Fitting a minibinder to TRM112-like protein

This site on the multifunctional methyltransferase subunit TRM112-like protein posed a mixed chemical problem: covering leucine, methionine and phenylalanine side chains while accommodating nearby charges and exposed backbone. All structures and outcomes here were computed, and none was measured.

Target sequence: MKLLTHNMLTSHVKGVTKGYPLIIKATEVKVNELDFNAQFVSRMIPKLEWPALVQAAEWLGQSQELPDTLIPDYENDEEFLRKVHRVLLEVEVIEGCLQCPESGREFPISKGVPNMLLNEGE

Starting 70-residue binder: SALDKVKSIKEKFVSGEITLEEFRKEIRKIIKEDPNIDFFDLLSILMPDKSPSAQIQAAILDVVDAYLSQ

The two are predicted to dock like this:
Amino acid sequence: MKLLTHNMLTSHVKGVTKGYPLIIKATEVKVNELDFNAQFVSRMIPKLEWPALVQAAEWLGQSQELPDTLIPDYENDEEFLRKVHRVLLEVEVIEGCLQCPESGREFPISKGVPNMLLNEGE
Amino acid sequence: SALDKVKSIKEKFVSGEITLEEFRKEIRKIIKEDPNIDFFDLLSILMPDKSPSAQIQAAILDVVDAYLSQ
Repeated sequence: MKLLTHNMLTSHVKGVTKGYPLIIKATEVKVNELDFNAQFVSRMIPKLEWPALVQAAEWLGQSQELPDTLIPDYENDEEFLRKVHRVLLEVEVIEGCLQCPESGREFPISKGVPNMLLNEGE
Repeated sequence: SALDKVKSIKEKFVSGEITLEEFRKEIRKIIKEDPNIDFFDLLSILMPDKSPSAQIQAAILDVVDAYLSQ
């Protein structure tokens, strides 16, 4: 699971209203190099819930890469965009789970794929 | 347009006219036939808010993974 994907996921457990961000409980994390695309990263940033990305980075020991708030003129700061690229796209949770912060329901991550499907009646 | 096709396929999936497996195949076909699709426009169609259903969320995960694995 890339942190881009984590940023888009919410808990849909019945009765949950504050199921975001999902808590990351990683048991295996890998960093996989990808070709850097500055335009993609700079266009993605305004679509992200930035506080949730910072939180996810902290859970994965990547807190030193990202500031708590977006910097001004980040589109022209290649060093910043490369840090976002690394955290957003290159850090992958391979094994673990995502946990709903309200209900405590766990969604397994296996081979880098979170299973967000709910059972009947959930 | 390719984005209009994505919107149509999503509506069929949400209505239950097609299965998740059919949805996956159709979206992959659209992306393959039009590799210049803007990923952000694609996301806007698939995930117009932050609270999609679990079924939609699972389908979006597969589309995102397919797009990023190109």

Each binder mutant was compared with the parent sequence, meaning the best design up to that point, and its mutations were discarded unless it improved on it.

The mutation p.Asp38Glu lengthened a loop residue that formed a salt bridge with target Arg43. It was expected to reduce affinity. No reliable pose emerged; since the charge was unchanged, side-chain length may have mattered.

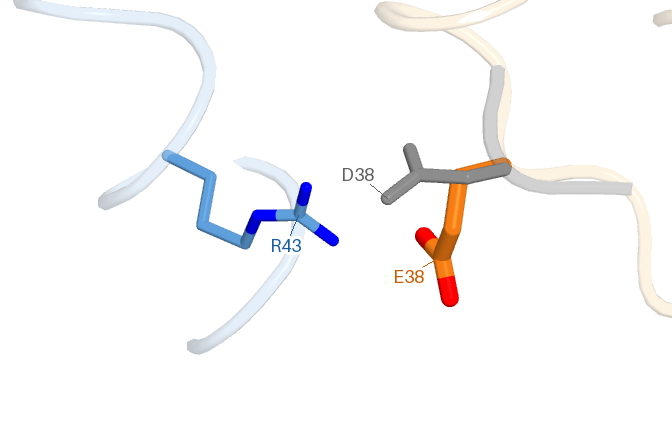
The p.Asp38Glu mutant overlaid on the parent pose near target Arg43, with the old side chain gray, the new one orange and target residues blue. The close-ups each come from a single predicted structure, whose polar contacts are dashed; the discussion ignores those that don't recur across predictions.

In p.Phe40Val + p.Met47Arg + p.Leu61Ile, the helix 3 phenylalanine had touched target Phe40, Arg43, Met44 and Lys47; the loop methionine, target Met8; and the helix 4 leucine, target Thr5, Leu9 and Pro114. This mutant was predicted to bind far more tightly and became the parent sequence. Binder Val40 kept the same partners, Ile61 retained target Leu9 and Pro114, and Arg47 added hydrogen bonds to the backbone of target Asn7 and Met8. Arginine's ability to both pack and donate hydrogen bonds may have helped, although no mutation was isolated.

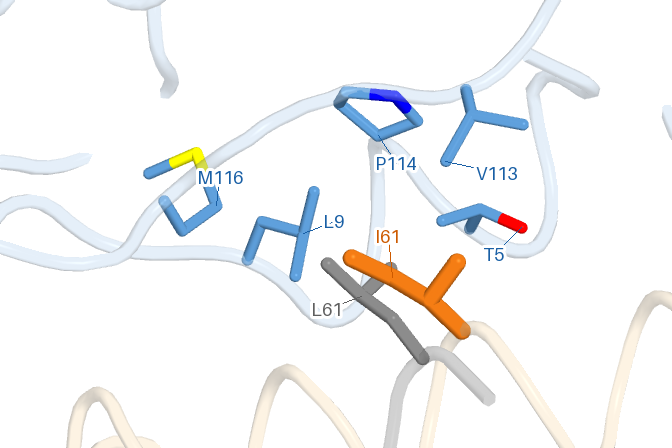
The p.Leu61Ile mutation among target Thr5, Leu9 and Pro114.

Next came p.Ala2Val + p.Arg47Pro + p.Ala54Pro. Binder Ala2, in helix 1, had no stable partner, Arg47 engaged target Asn7 and Met8, and Ala54, in helix 4, touched target His12. The combination was predicted to diminish binding sharply. It could not be placed confidently; one possible cause was proline's inability to replace arginine's hydrogen bonds.

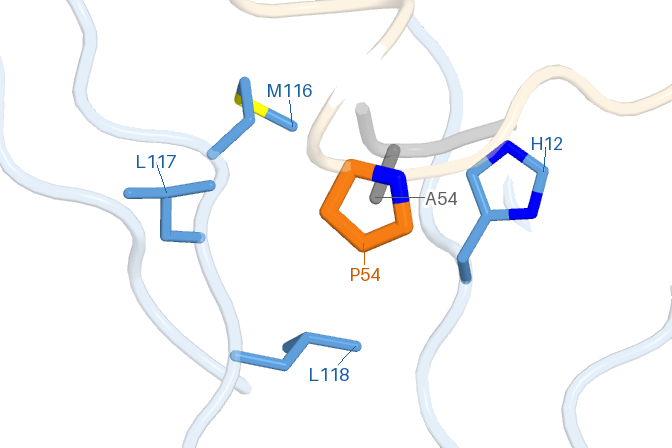
The p.Ala54Pro mutation near target His12 and Leu118.

With p.Ala58Gln, a helix 4 alanine that only grazed target Leu117 became a longer, polar residue. The change was expected to enhance affinity and was carried forward. Glutamine rested against target Leu117 and hydrogen-bonded to the backbone of target Pro114 and Met116, probably satisfying polar groups that alanine could not.

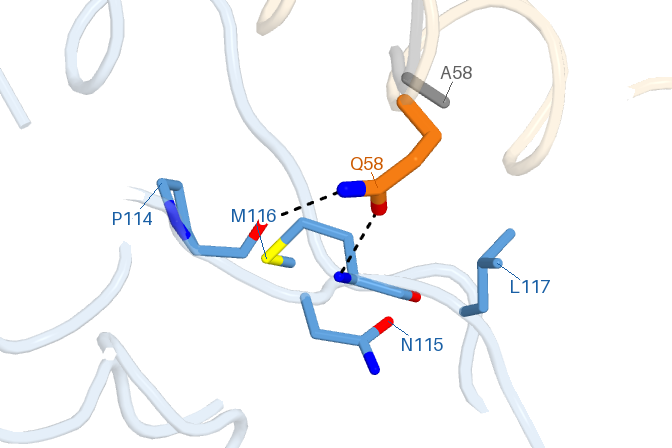
The p.Ala58Gln mutation beside target Pro114, Met116 and Leu117.

Farther along helix 4, p.Asp65Ile + p.Tyr67Ile replaced an aspartate brushing target Val113 and a tyrosine lying against target Phe40. The mutant was predicted to bind much more weakly. Binder Ile65 met target Val113, but Ile67 found no lasting partner. Losing the aromatic contact, the surface charge or both may have outweighed the new packing.

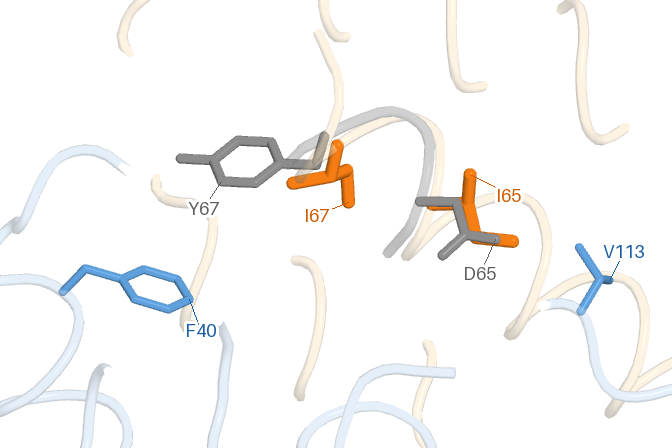
The p.Asp65Ile + p.Tyr67Ile pair with target Phe40 and Val113.

The mutation p.Pro52Leu altered a loop residue whose backbone hydrogen-bonded to target His12. It was expected to reduce affinity greatly. That bond survived, though binder Ala54 lost contact with the histidine. Proline's rigid ring had perhaps shaped the approach to helix 4.

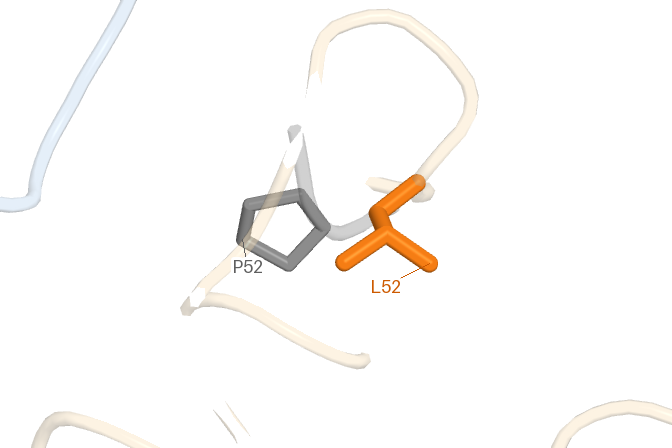
The p.Pro52Leu mutation, with no target residue close enough to draw.

Before p.Ala54Ser + p.Gln57Met + p.Gln58Lys, binder Ala54 touched target His12, Gln57 touched target Leu9 and bonded to the Thr10 backbone, and Gln58 bonded to target Pro114 and Met116. Together these helix 4 mutations were predicted to diminish binding severely. No dependable pose was found, but removing two amides suited to the target backbone was a plausible cause.

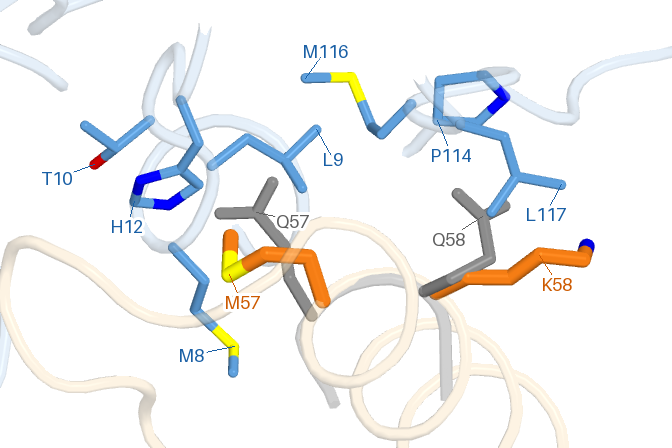
The p.Gln57Met + p.Gln58Lys pair near target Thr10, Pro114 and Met116.

In p.Gln57Leu + p.Ile61Trp + p.Tyr67Val, the glutamine had engaged target Leu9 and Thr10; the isoleucine, target Thr5, Leu9 and Pro114; and the tyrosine, target Phe40. Far weaker binding was predicted. The new contacts were uncertain, but leucine lacked a hydrogen-bonding side chain, and tryptophan may have been too bulky.

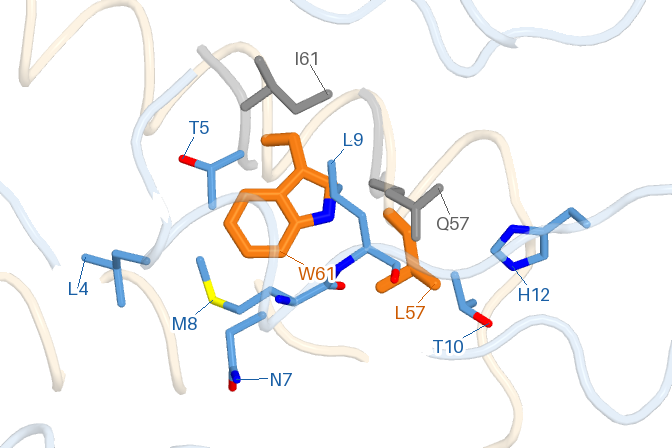
The p.Gln57Leu + p.Ile61Trp pair overlaid on the parent pose near target Thr5, Leu9 and Thr10.

The mutant p.Ala54Ser + p.Gln58Gly + p.Ile61Val changed residues facing, respectively, target His12, the target stretch from Pro114 to Leu117, and the target patch of Thr5, Leu9 and Pro114. It was predicted to bind much more weakly. Serine kept the histidine contact, glycine held nothing, and valine reached only target Pro114. Lost hydrogen bonds, thinner packing and a more flexible helix could each have contributed.

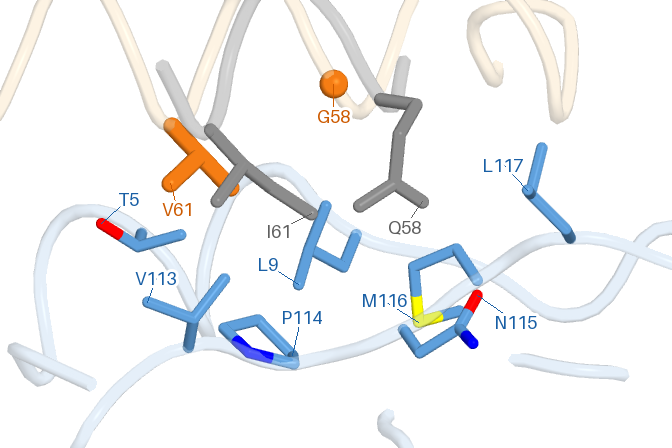
The p.Gln58Gly + p.Ile61Val pair with target Leu9, Pro114 and Met116.

With p.Gln57Tyr + p.Gln58Trp, aromatic rings replaced the glutamines bonded to the backbone of target Thr10, Pro114 and Met116. The pair was expected to reduce affinity substantially. The complex could not be modelled reliably; presumably the large rings could not reproduce the amides' bonding geometry.

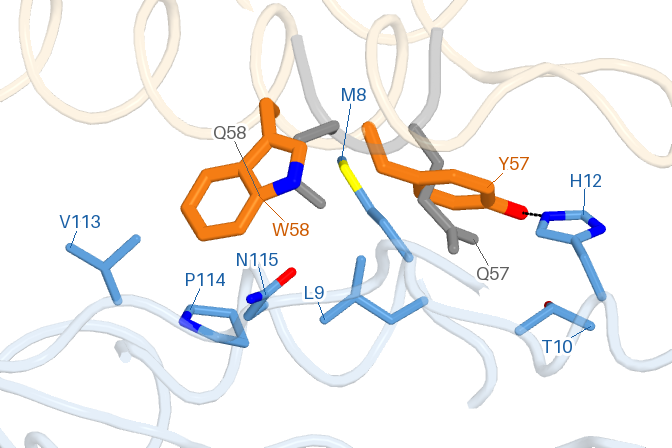
The p.Gln57Tyr + p.Gln58Trp pair near target Leu9, Thr10 and Pro114.

In p.Asp38Ile + p.Gln57Thr + p.Leu68Gln, the aspartate had paired with target Arg43, the glutamine with target Leu9 and Thr10, and the helix 4 leucine with target Lys2 and Leu89. These mutations were predicted to diminish binding greatly. The binder shifted: Ile38 had no stable partner, Thr57 engaged target His12 and Met116 instead, and Gln68 kept only target Lys2. Disturbing three separate attachment points probably unsettled the fit.

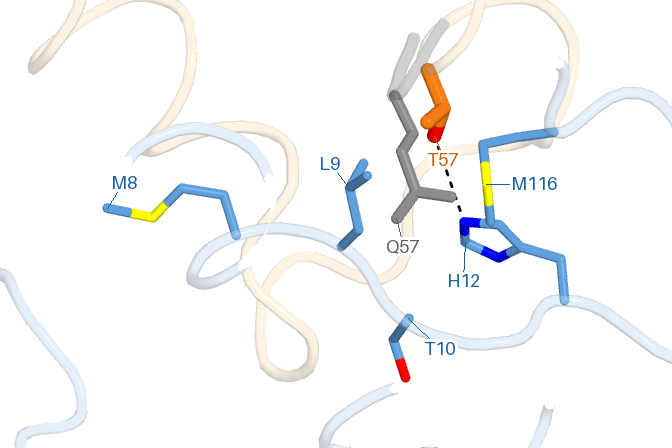
The p.Gln57Thr mutation among target Thr10, His12 and Met116.

Neither residue replaced in p.Ser44Asp + p.Ala66Val, in helices 3 and 4 respectively, had a persistent target contact. The pair was predicted to boost binding, and both mutations entered the parent sequence. Binder Asp44 formed a salt bridge with target Lys47, while Val66 remained unengaged. Charge pairing was the likelier explanation, though neither was tried alone.

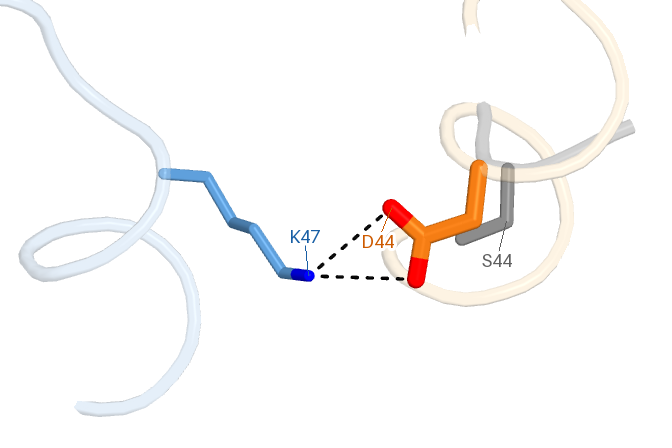
The p.Ser44Asp mutation beside target Lys47.

The mutant p.Ser51Lys + p.Val64Ile + p.Leu68Phe changed an unengaged loop serine, a helix 4 valine skimming target Leu4, Thr5 and Met8, and a leucine touching target Lys2. Predicted affinity was essentially unchanged. Binder Lys51 stayed free, Ile64 met target Leu4 and Thr5, and Phe68 reached target Lys2, Leu4, Phe40 and Leu89. Losses elsewhere, including the salt bridge from binder Lys50 to target Glu49, may have offset this packing.

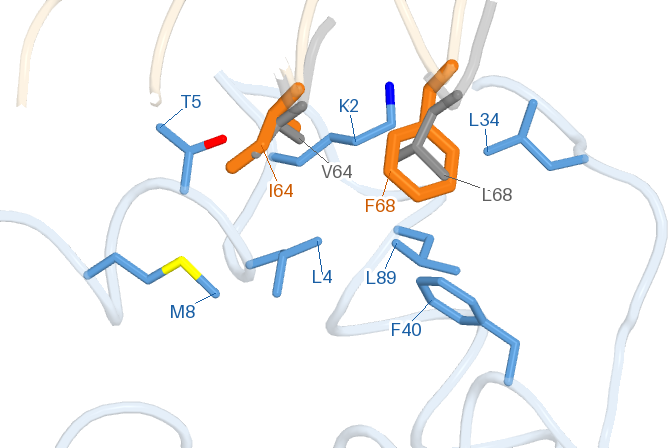
The p.Val64Ile + p.Leu68Phe pair with target Leu4, Phe40 and Leu89.

In p.Asp41Lys + p.Ala54Pro + p.Val64Ile, the helix 3 aspartate had grazed target Arg43, the alanine had touched target His12, and the valine had skimmed target Leu4, Thr5 and Met8. The mutant was predicted to bind about as tightly as the parent sequence. Lysine found no partner, proline touched target His12 and Leu118, and isoleucine met target Leu4 and Thr5. Binder Pro54 thus seemed tolerable, casting suspicion on p.Arg47Pro in the earlier double-proline mutant.

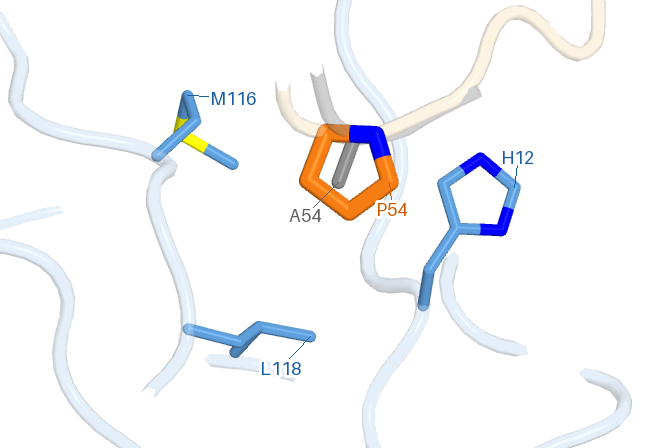
The p.Ala54Pro mutation with target His12, Met116 and Leu118.

Before p.Phe39Ile + p.Val40Ile + p.Pro52Gly, the helix 3 phenylalanine lay against target Leu4, Phe40 and Met44, the valine touched target Arg43 and Lys47, and the proline bonded to target His12. The combination was expected to reduce affinity sharply. Binder Ile40 added target Phe40 and Met44, but Ile39 kept only target Phe40, and Gly52 lost the hydrogen bond. Lost aromatic packing and a looser loop were plausible causes.

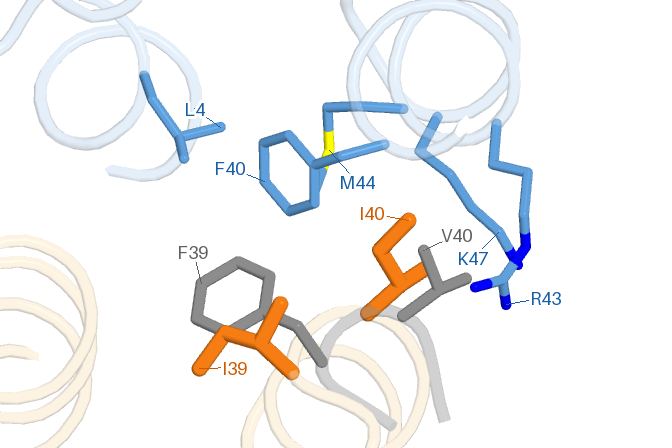
The p.Phe39Ile + p.Val40Ile pair facing target Leu4, Phe40 and Met44.

The mutant p.Val64Ile + p.Leu68Phe revisited the valine near target Leu4, Thr5 and Met8 and the leucine against target Lys2. It was expected to leave affinity about the same. The extra packing reappeared, but binder Ile60 lost target Met8 and binder Tyr67 lost target Phe40, suggesting that added bulk merely traded contacts.

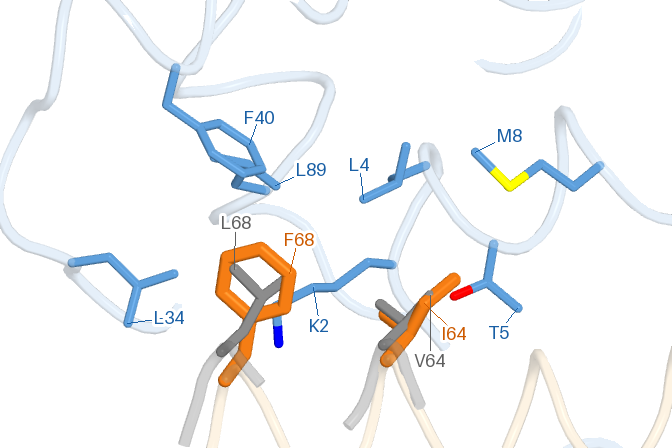
The p.Val64Ile + p.Leu68Phe pair near target Thr5, Met8 and Phe40.

The best design, predicted to bind far more tightly than the starting binder, carried p.Phe40Val + p.Ser44Asp + p.Met47Arg + p.Ala58Gln + p.Leu61Ile + p.Ala66Val, and its interface was modelled confidently.

Final sequence: SALDKVKSIKEKFVSGEITLEEFRKEIRKIIKEDPNIDFVDLLDILRPDKSPSAQIQQAIIDVVDVYLSQ

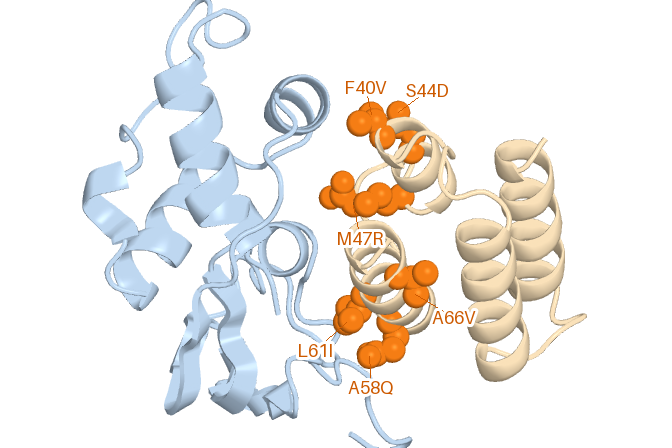
The final complex, with the target pale blue, the binder pale orange and mutated side chains as orange spheres.

Overall, the predictions favored a fitted hydrophobic center with polar anchors around it. Binder Phe39 and Leu43 covered target Leu4, Met8, Phe40 and Met44, binder Ile61 met target Leu9 and Pro114, and binder Tyr67 lay against target Phe40. Glutamines at binder positions 57 and 58 satisfied target backbone, aspartates at 38 and 44 paired with target Arg43 and Lys47, and proline at 52 probably braced the loop. Binder Val40 and Arg47 were favored as a group with Ile61. Extra bulk at 64 and 68 offered no predicted gain. The predictions argued against lengthening Asp38 or replacing Pro52 and, from combined mutations only, against removing either glutamine, losing the rings at 39 and 67, or resizing position 61.